A tryptophan sits among leucines on the helical face of this target, a bacterial plasmid stabilization system protein, with acidic side chains on either side of that greasy patch.

Target sequence: MSRVRFTSSAEADLLELWLTIAEENLVAADELLDTIQSTVSLLDSQPEMGRARPELADRLRSIPTRTPYIIFYLPDAGGLLVVRVLHHARDIDAEYFS

The starting design is a 79-residue, three-helix minibinder: SARERLIRRLKWFLEIAKELRREASGGDEEDALDEAIRLLEEIIERYEQAPDDEFEEFSAEEVRGRFAELREVVVALQQ

Predicted complex (target, then binder):
Amino acid sequence: MSRVRFTSSAEADLLELWLTIAEENLVAADELLDTIQSTVSLLDSQPEMGRARPELADRLRSIPTRTPYIIFYLPDAGGLLVVRVLHHARDIDAEYFS
Amino acid sequence: SARERLIRRLKWFLEIAKELRREASGGDEEDALDEAIRLLEEIIERYEQAPDDEFEEFSAEEVRGRFAELREVVVALQQ
């Protein structure tokens, strides 16, 4: 059975992105989070489908969602670890993963 | 249902806020997270107790101020 885990940074990322939208529209914020979580569920069944990102961190992978956010994760025996969920417009570098 | 889904989300975020509260190391951060936790608990309780025909969106003004404060604390904690 697969196990999906989130780091504290990833959990804070999810809270931050939801709060940003919820100030204006709770339904839209809920839908955005649903979409991100649906992509995480797909990754749980196929953890290698994302793009390798060795320039950012060892073994790190990323996958876009249908939202402005990108999921960054590490595949793991029996599951995956989500390490960050960041807006694609961010200037993303290795410091986000240290 | 939409109500059940929103309540489940708010409870999940309440647990995240509590985790962040345990990691907070400044009095201002602790105070802000304590207030955000209290706000989340109040919103959850209201949604749990509202009759179906009175399940209405919260005032954007009430939600906007409190969630903006929580967001600022969350951003600061990730620094």

The structures and binding outcomes here are all predictions, with no experimental measurements behind them. Every substitution is in the binder, and each variant is built on and compared with the current lead, initially the starting design.

## A2E

If built, would A2E beat the current lead?

Prediction: Probably not; they'd be even. Neither alanine nor glutamate at this spot near the start of helix 1 makes steady contact with the target.

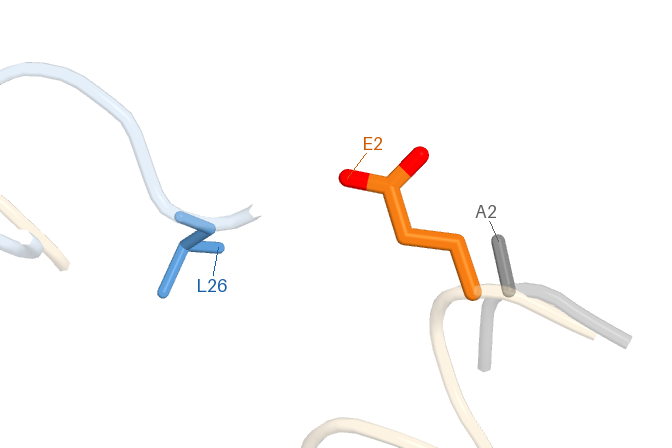
A2E near target L26, with the old side chain gray, the new one orange and target residues blue. Here and below, any dashes link polar atoms that lie close in one sampled model; only those that persist from model to model count as bonds in the text.

## A2E+Q78R

Does A2E+Q78R tend to improve binding or spoil it?

Prediction: It seems to do neither. Binder E2 again stays clear. In helix 3, arginine replaces Q78's hydrogen bond to target D13 with salt bridges to D13 and E16, but nearby target R84 may repel it enough to cancel the gain.

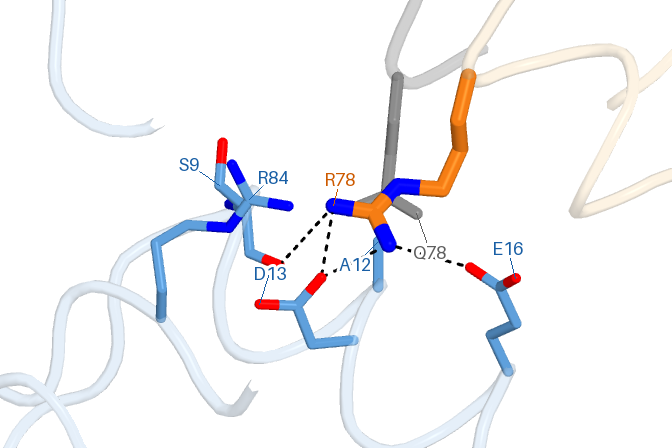
Q78R with target A12, D13, E16 and R84.

## V63A+V75Y

Does V63A+V75Y favour binding or disfavour it?

Prediction: Neither, it seems. In helix 3, valine 63 grazes target A22, while alanine rests against target E23. Tyrosine 75 only brushes target E16, where valine packed, and binder R5 loses its salt bridge to target D30.

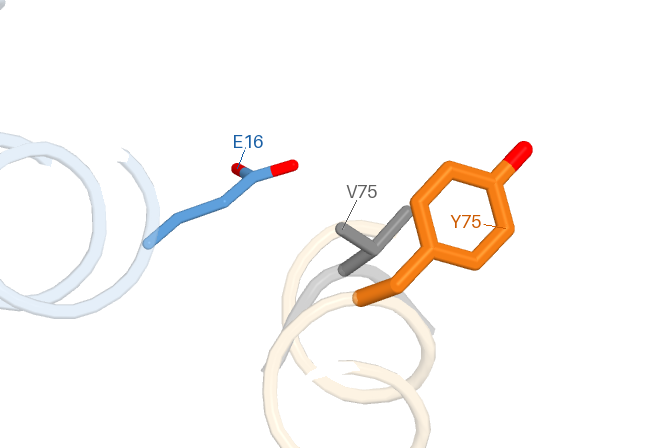
V75Y beside target E16.

## V75R

Would V75R outdo the current lead?

Prediction: Probably not; they'd be level. Arginine lies against target E16 as valine does, without forming a salt bridge. Opposite charges can be neighbours without pairing.

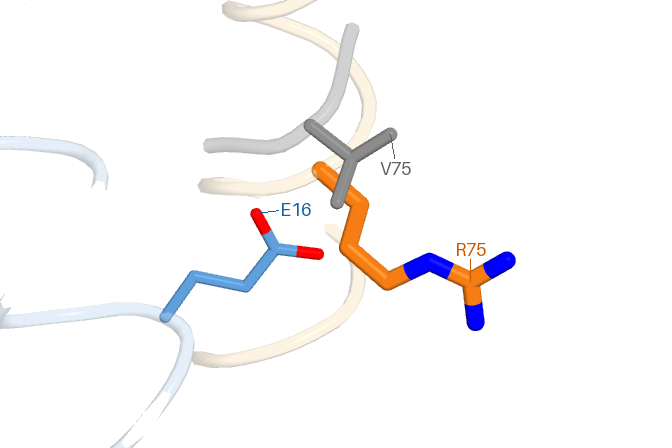
V75R beside target E16.

## F13Y+E23A

Is F13Y+E23A likely to help binding or hurt it?

Prediction: It tends to hurt. In helix 1 of the lead, F13 nestles among target L14, L15, W18 and L33, while binder E23 skims target S8. The variant finds no reliable pose, so its contacts cannot tell us which substitution is responsible.

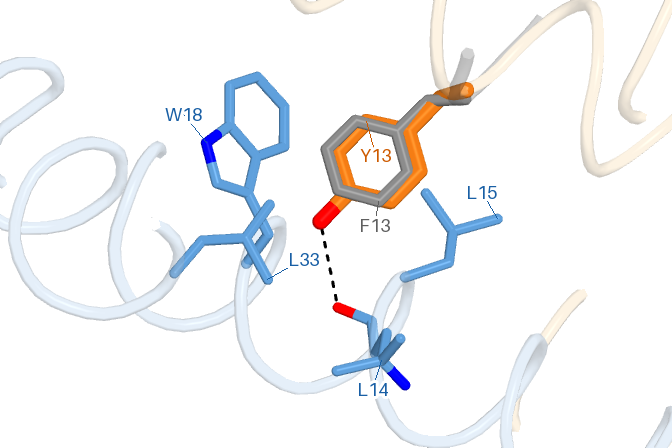
F13Y with target L14, L15, W18 and L33.

## L20A

Is L20A favourable or unfavourable for binding?

Prediction: Strongly favourable, and it becomes the current lead. This helix 1 leucine has no steady target contact, and alanine only grazes target F6, but the binder shifts. Binder R5 gains packing on target L26 and V27, and binder E19 escapes the like charge of target E11, although binder L10 and F67 leave target W18. Removing bulk may let the helix settle differently.

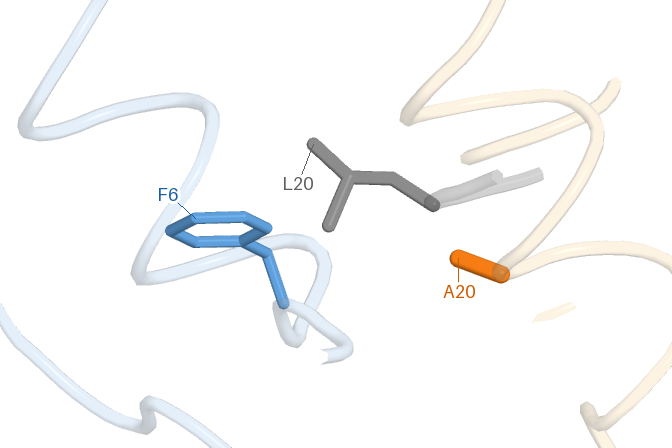
L20A near target F6, with the old binder laid onto the new pose.

## L6A+R71K

Assuming L6A+R71K were made, would it beat the current lead?

Prediction: Most likely, yes, and both substitutions carry forward. In helix 1, alanine 6 keeps leucine's contact with target L26 but gives up W18, which binder L10 regains. In helix 3, lysine 71 packs on target L19 like the arginine and adds a salt bridge to target E23. Binder A2 also reaches target L26. Either substitution could be behind the gain.

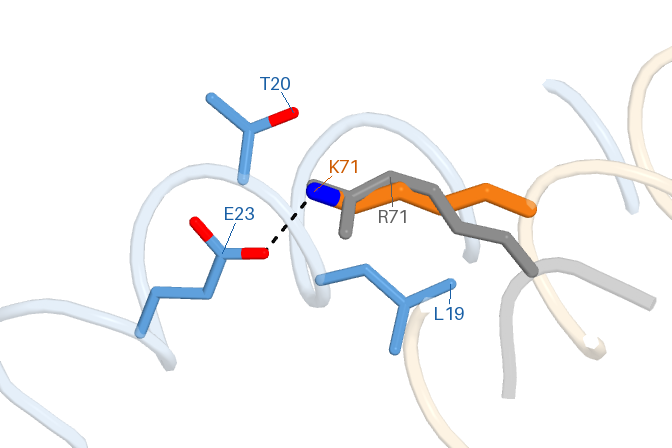
R71K with target L19, T20 and E23.

## A17R+Q78L

Should we expect A17R+Q78L to improve binding or spoil it?

Prediction: It spoils it badly. In helix 1, arginine 17 trades a backbone hydrogen bond to target E11 for a salt bridge. Leucine 78 packs on target S9 and A12 but cannot keep glutamine's hydrogen bonds to D13 and E16. Leaving those acids without a partner may contribute.

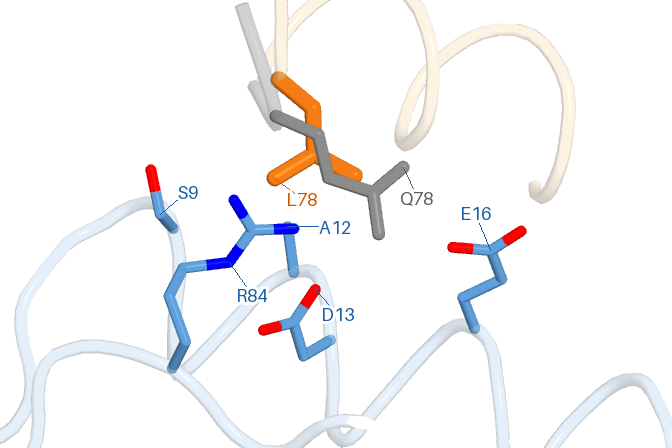
Q78L with target S9, A12, D13 and E16.

## A6I+F13Y

Does A6I+F13Y work for binding or against it?

Prediction: Heavily against. Isoleucine 6 still touches target L26, and tyrosine 13 keeps phenylalanine's neighbours while adding a hydrogen bond to the backbone of target L14. Yet binder A2, R5 and W12 lose packing on target L26, V27 and L14, respectively. The larger side chains may nudge helix 1 out of place.

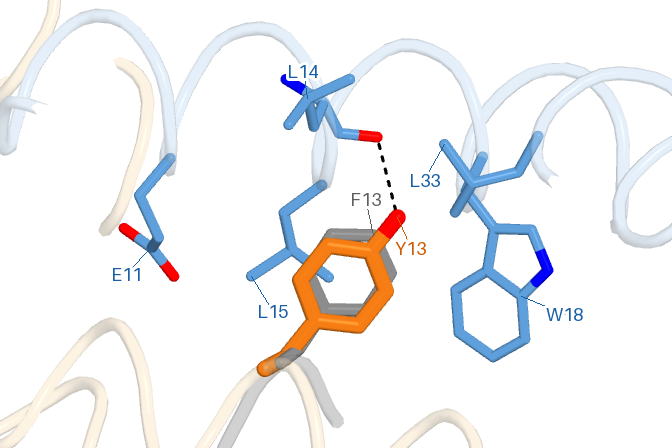
F13Y with target E11, L14, L15, W18 and L33.

## L33Y+F67I

Would L33Y+F67I bind better than the current lead?

Prediction: Probably not; it would fall far short. Binder L33, in helix 2, barely reaches target S8, and tyrosine makes no steady contact. In helix 3, isoleucine 67 keeps target A22 and E23 and picks up L26, but abandons W18 and L19. That hydrophobic surface may need the broad ring.

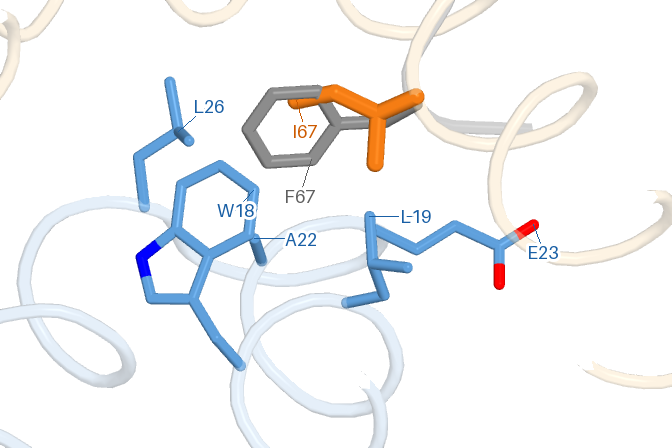
F67I with target W18, L19, A22, E23 and L26, old binder overlaid.

## F67L+Q78E

Does F67L+Q78E tend to strengthen binding or weaken it?

Prediction: It weakens it greatly. Leucine 67 retains only a glancing touch on target L19. Glutamate 78 puts a negative charge beside target D13 and E16, where glutamine made hydrogen bonds. Both lost packing and repulsion are plausible causes.

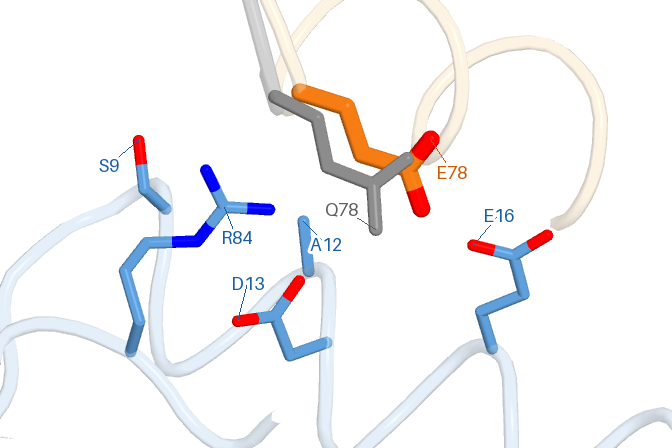
Q78E with target A12, D13, E16 and R84.

## R9E+E29T

Does R9E+E29T favour binding or disfavour it?

Prediction: It strongly disfavours it. Binder R9, in helix 1, packs on target W18 and L33 and forms salt bridges with D30 and D34. Glutamate would be expected to repel those acids, and it ends up by target E16 and L19 in a different pose. In helix 2, threonine 29 loses the hydrogen bond to target S8.

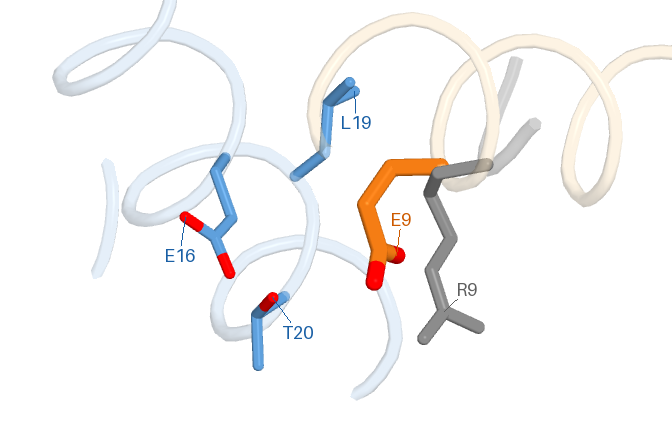
R9E with target E16, L19 and T20, old binder overlaid.

## L70D

If built, would L70D overtake the current lead?

Prediction: Probably not; it would trail far behind. This helix 3 leucine packs against target L15 and L19. Aspartate makes no steady contact, and the pose shifts. A short, charged side chain likely makes a poor cover for those leucines.

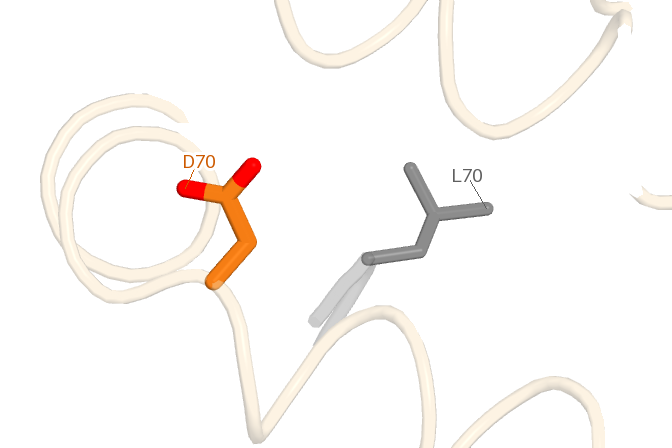
L70D, old binder overlaid, with no target residue close enough to draw.

## R5H

Is R5H likely to improve binding or spoil it?

Prediction: Neither, apparently, so the lead keeps arginine. Histidine preserves helix 1's packing on target V27 and D30, with a hydrogen bond to D30 replacing the salt bridge. Binder R8 gains a salt bridge to target D34, which may compensate.

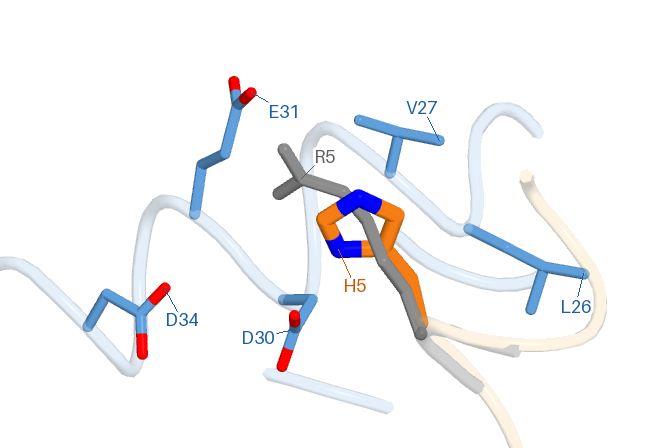
R5H with target V27, D30 and D34.

## L10M+Q78E

Is L10M+Q78E good or bad for binding?

Prediction: Very bad. In helix 1, methionine 10 touches target W18 as leucine does, but glutamate 78 again swaps hydrogen bonds for a like-charge encounter with target D13 and E16. Binder A2, A6 and Y47 also leave target L26.

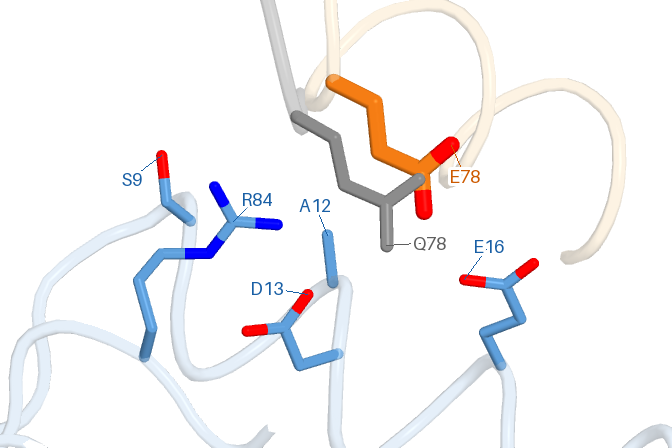
Q78E with target A12, D13, E16 and R84.

## L77F

Would L77F come out ahead of the current lead?

Prediction: Probably not; it would fall well short. Near the end of helix 3, phenylalanine keeps leucine's contact with target A12 and adds S8, but the backbone hydrogen bond to target S9 disappears. Binder F67 also loses target E23, suggesting the ring is too bulky for the helix to stay seated.

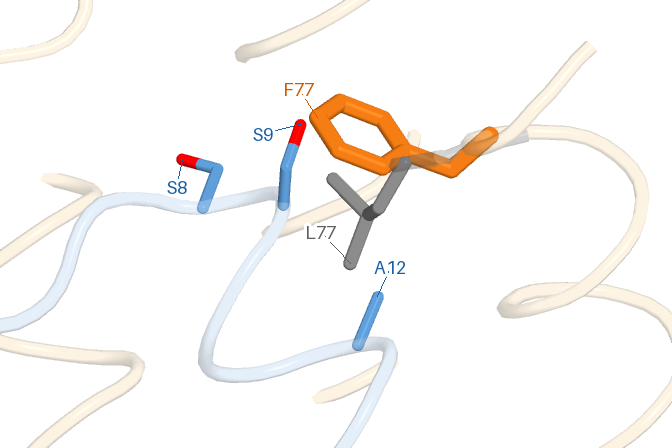
L77F with target S8, S9 and A12.

## L10M

Does L10M alone tend to help binding or hurt it?

Prediction: It tends to hurt. Methionine still packs on target W18, yet binder A2, A6 and Y47 again lose target L26, so leucine's branched shape may position its neighbours better. The drop is smaller than with L10M+Q78E, which suggests Q78E carries its own cost.

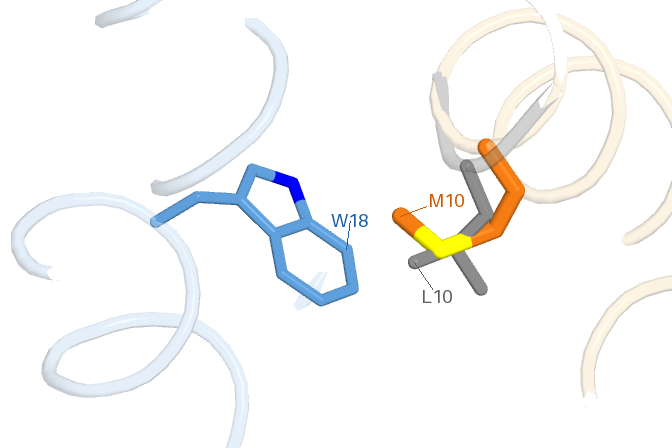
L10M against target W18.

## F13N+K71G

Does F13N+K71G favour binding or disfavour it?

Prediction: It disfavours it sharply. The binder adopts another pose, with asparagine 13 out of the hydrophobic pocket and grazing target L19 and E23. Glycine 71 only skims target W18 and L26, losing lysine's packing and salt bridge. The pair probably removes anchors from helices 1 and 3 at once.

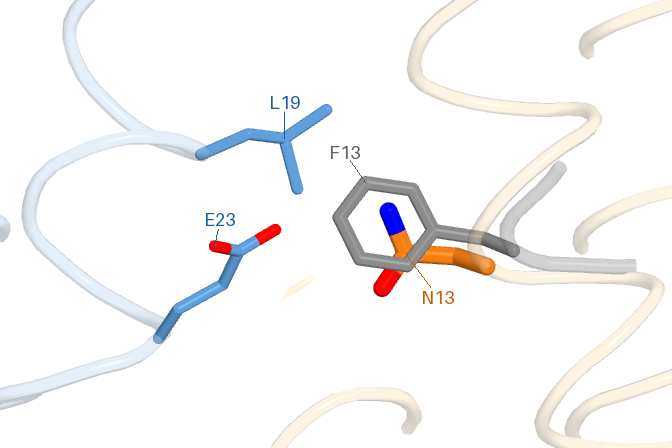
F13N with target L19 and E23, old binder overlaid.

## F13I+F55G

Assuming F13I+F55G were made, would it beat the current lead?

Prediction: Probably not; it would be far worse. In the lead, F13 fills the pocket beside target W18, and F55, in helix 3, packs on target L26. With both rings gone, no dependable pose emerges, and the blame cannot be divided.

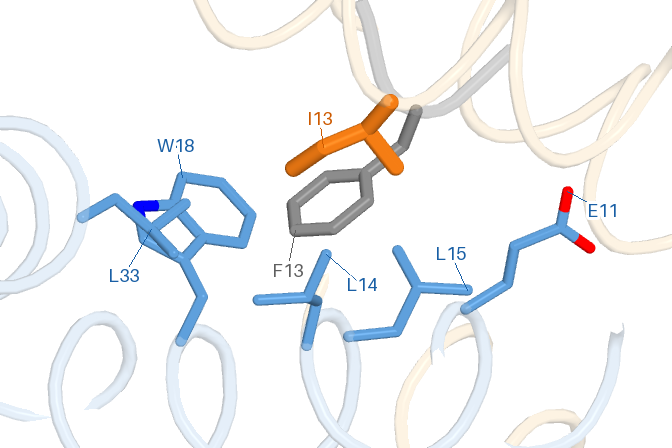
F13I with target E11, L14, L15, W18 and L33.

## What this target wants

The best design carries L6A+L20A+R71K. It is predicted to bind far better than the start, with a confidently modelled interface.

Final sequence: SARERAIRRLKWFLEIAKEARREASGGDEEDALDEAIRLLEEIIERYEQAPDDEFEEFSAEEVRGRFAELKEVVVALQQ

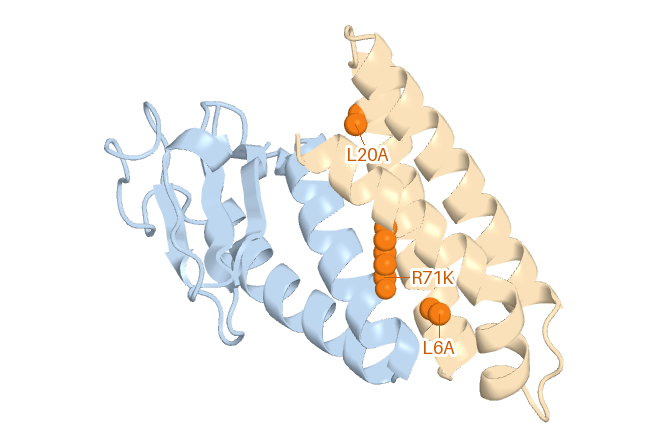
The final complex, with the target pale blue, the binder pale orange and the substituted side chains as orange spheres.

The predictions favour a close-fitting hydrophobic centre. Binder F13 sits among target L14, L15, W18 and L33, binder L10 and F67 pack on W18, and binder L70 covers target L15 and L19. Leucine is preferred over the alternatives tried at 10 and 70. Phenylalanine looks best at 13 and 67, though those positions only ever change alongside another.

Around that centre, the predictions favour partners for the target's acids: binder R9 for D30 and D34, K71 for target E23, arginine or histidine at binder position 5 for D30, and a hydrogen bond donor such as Q78 for D13 and E16. Small alanine suits binder position 20, and perhaps 6, while positions 2 and 75 look tolerant on the starting design.

The changes to avoid, by these predictions, are negative charge facing the acidic patches or the target's leucines, an aromatic ring at binder position 77, and trimming the central rings.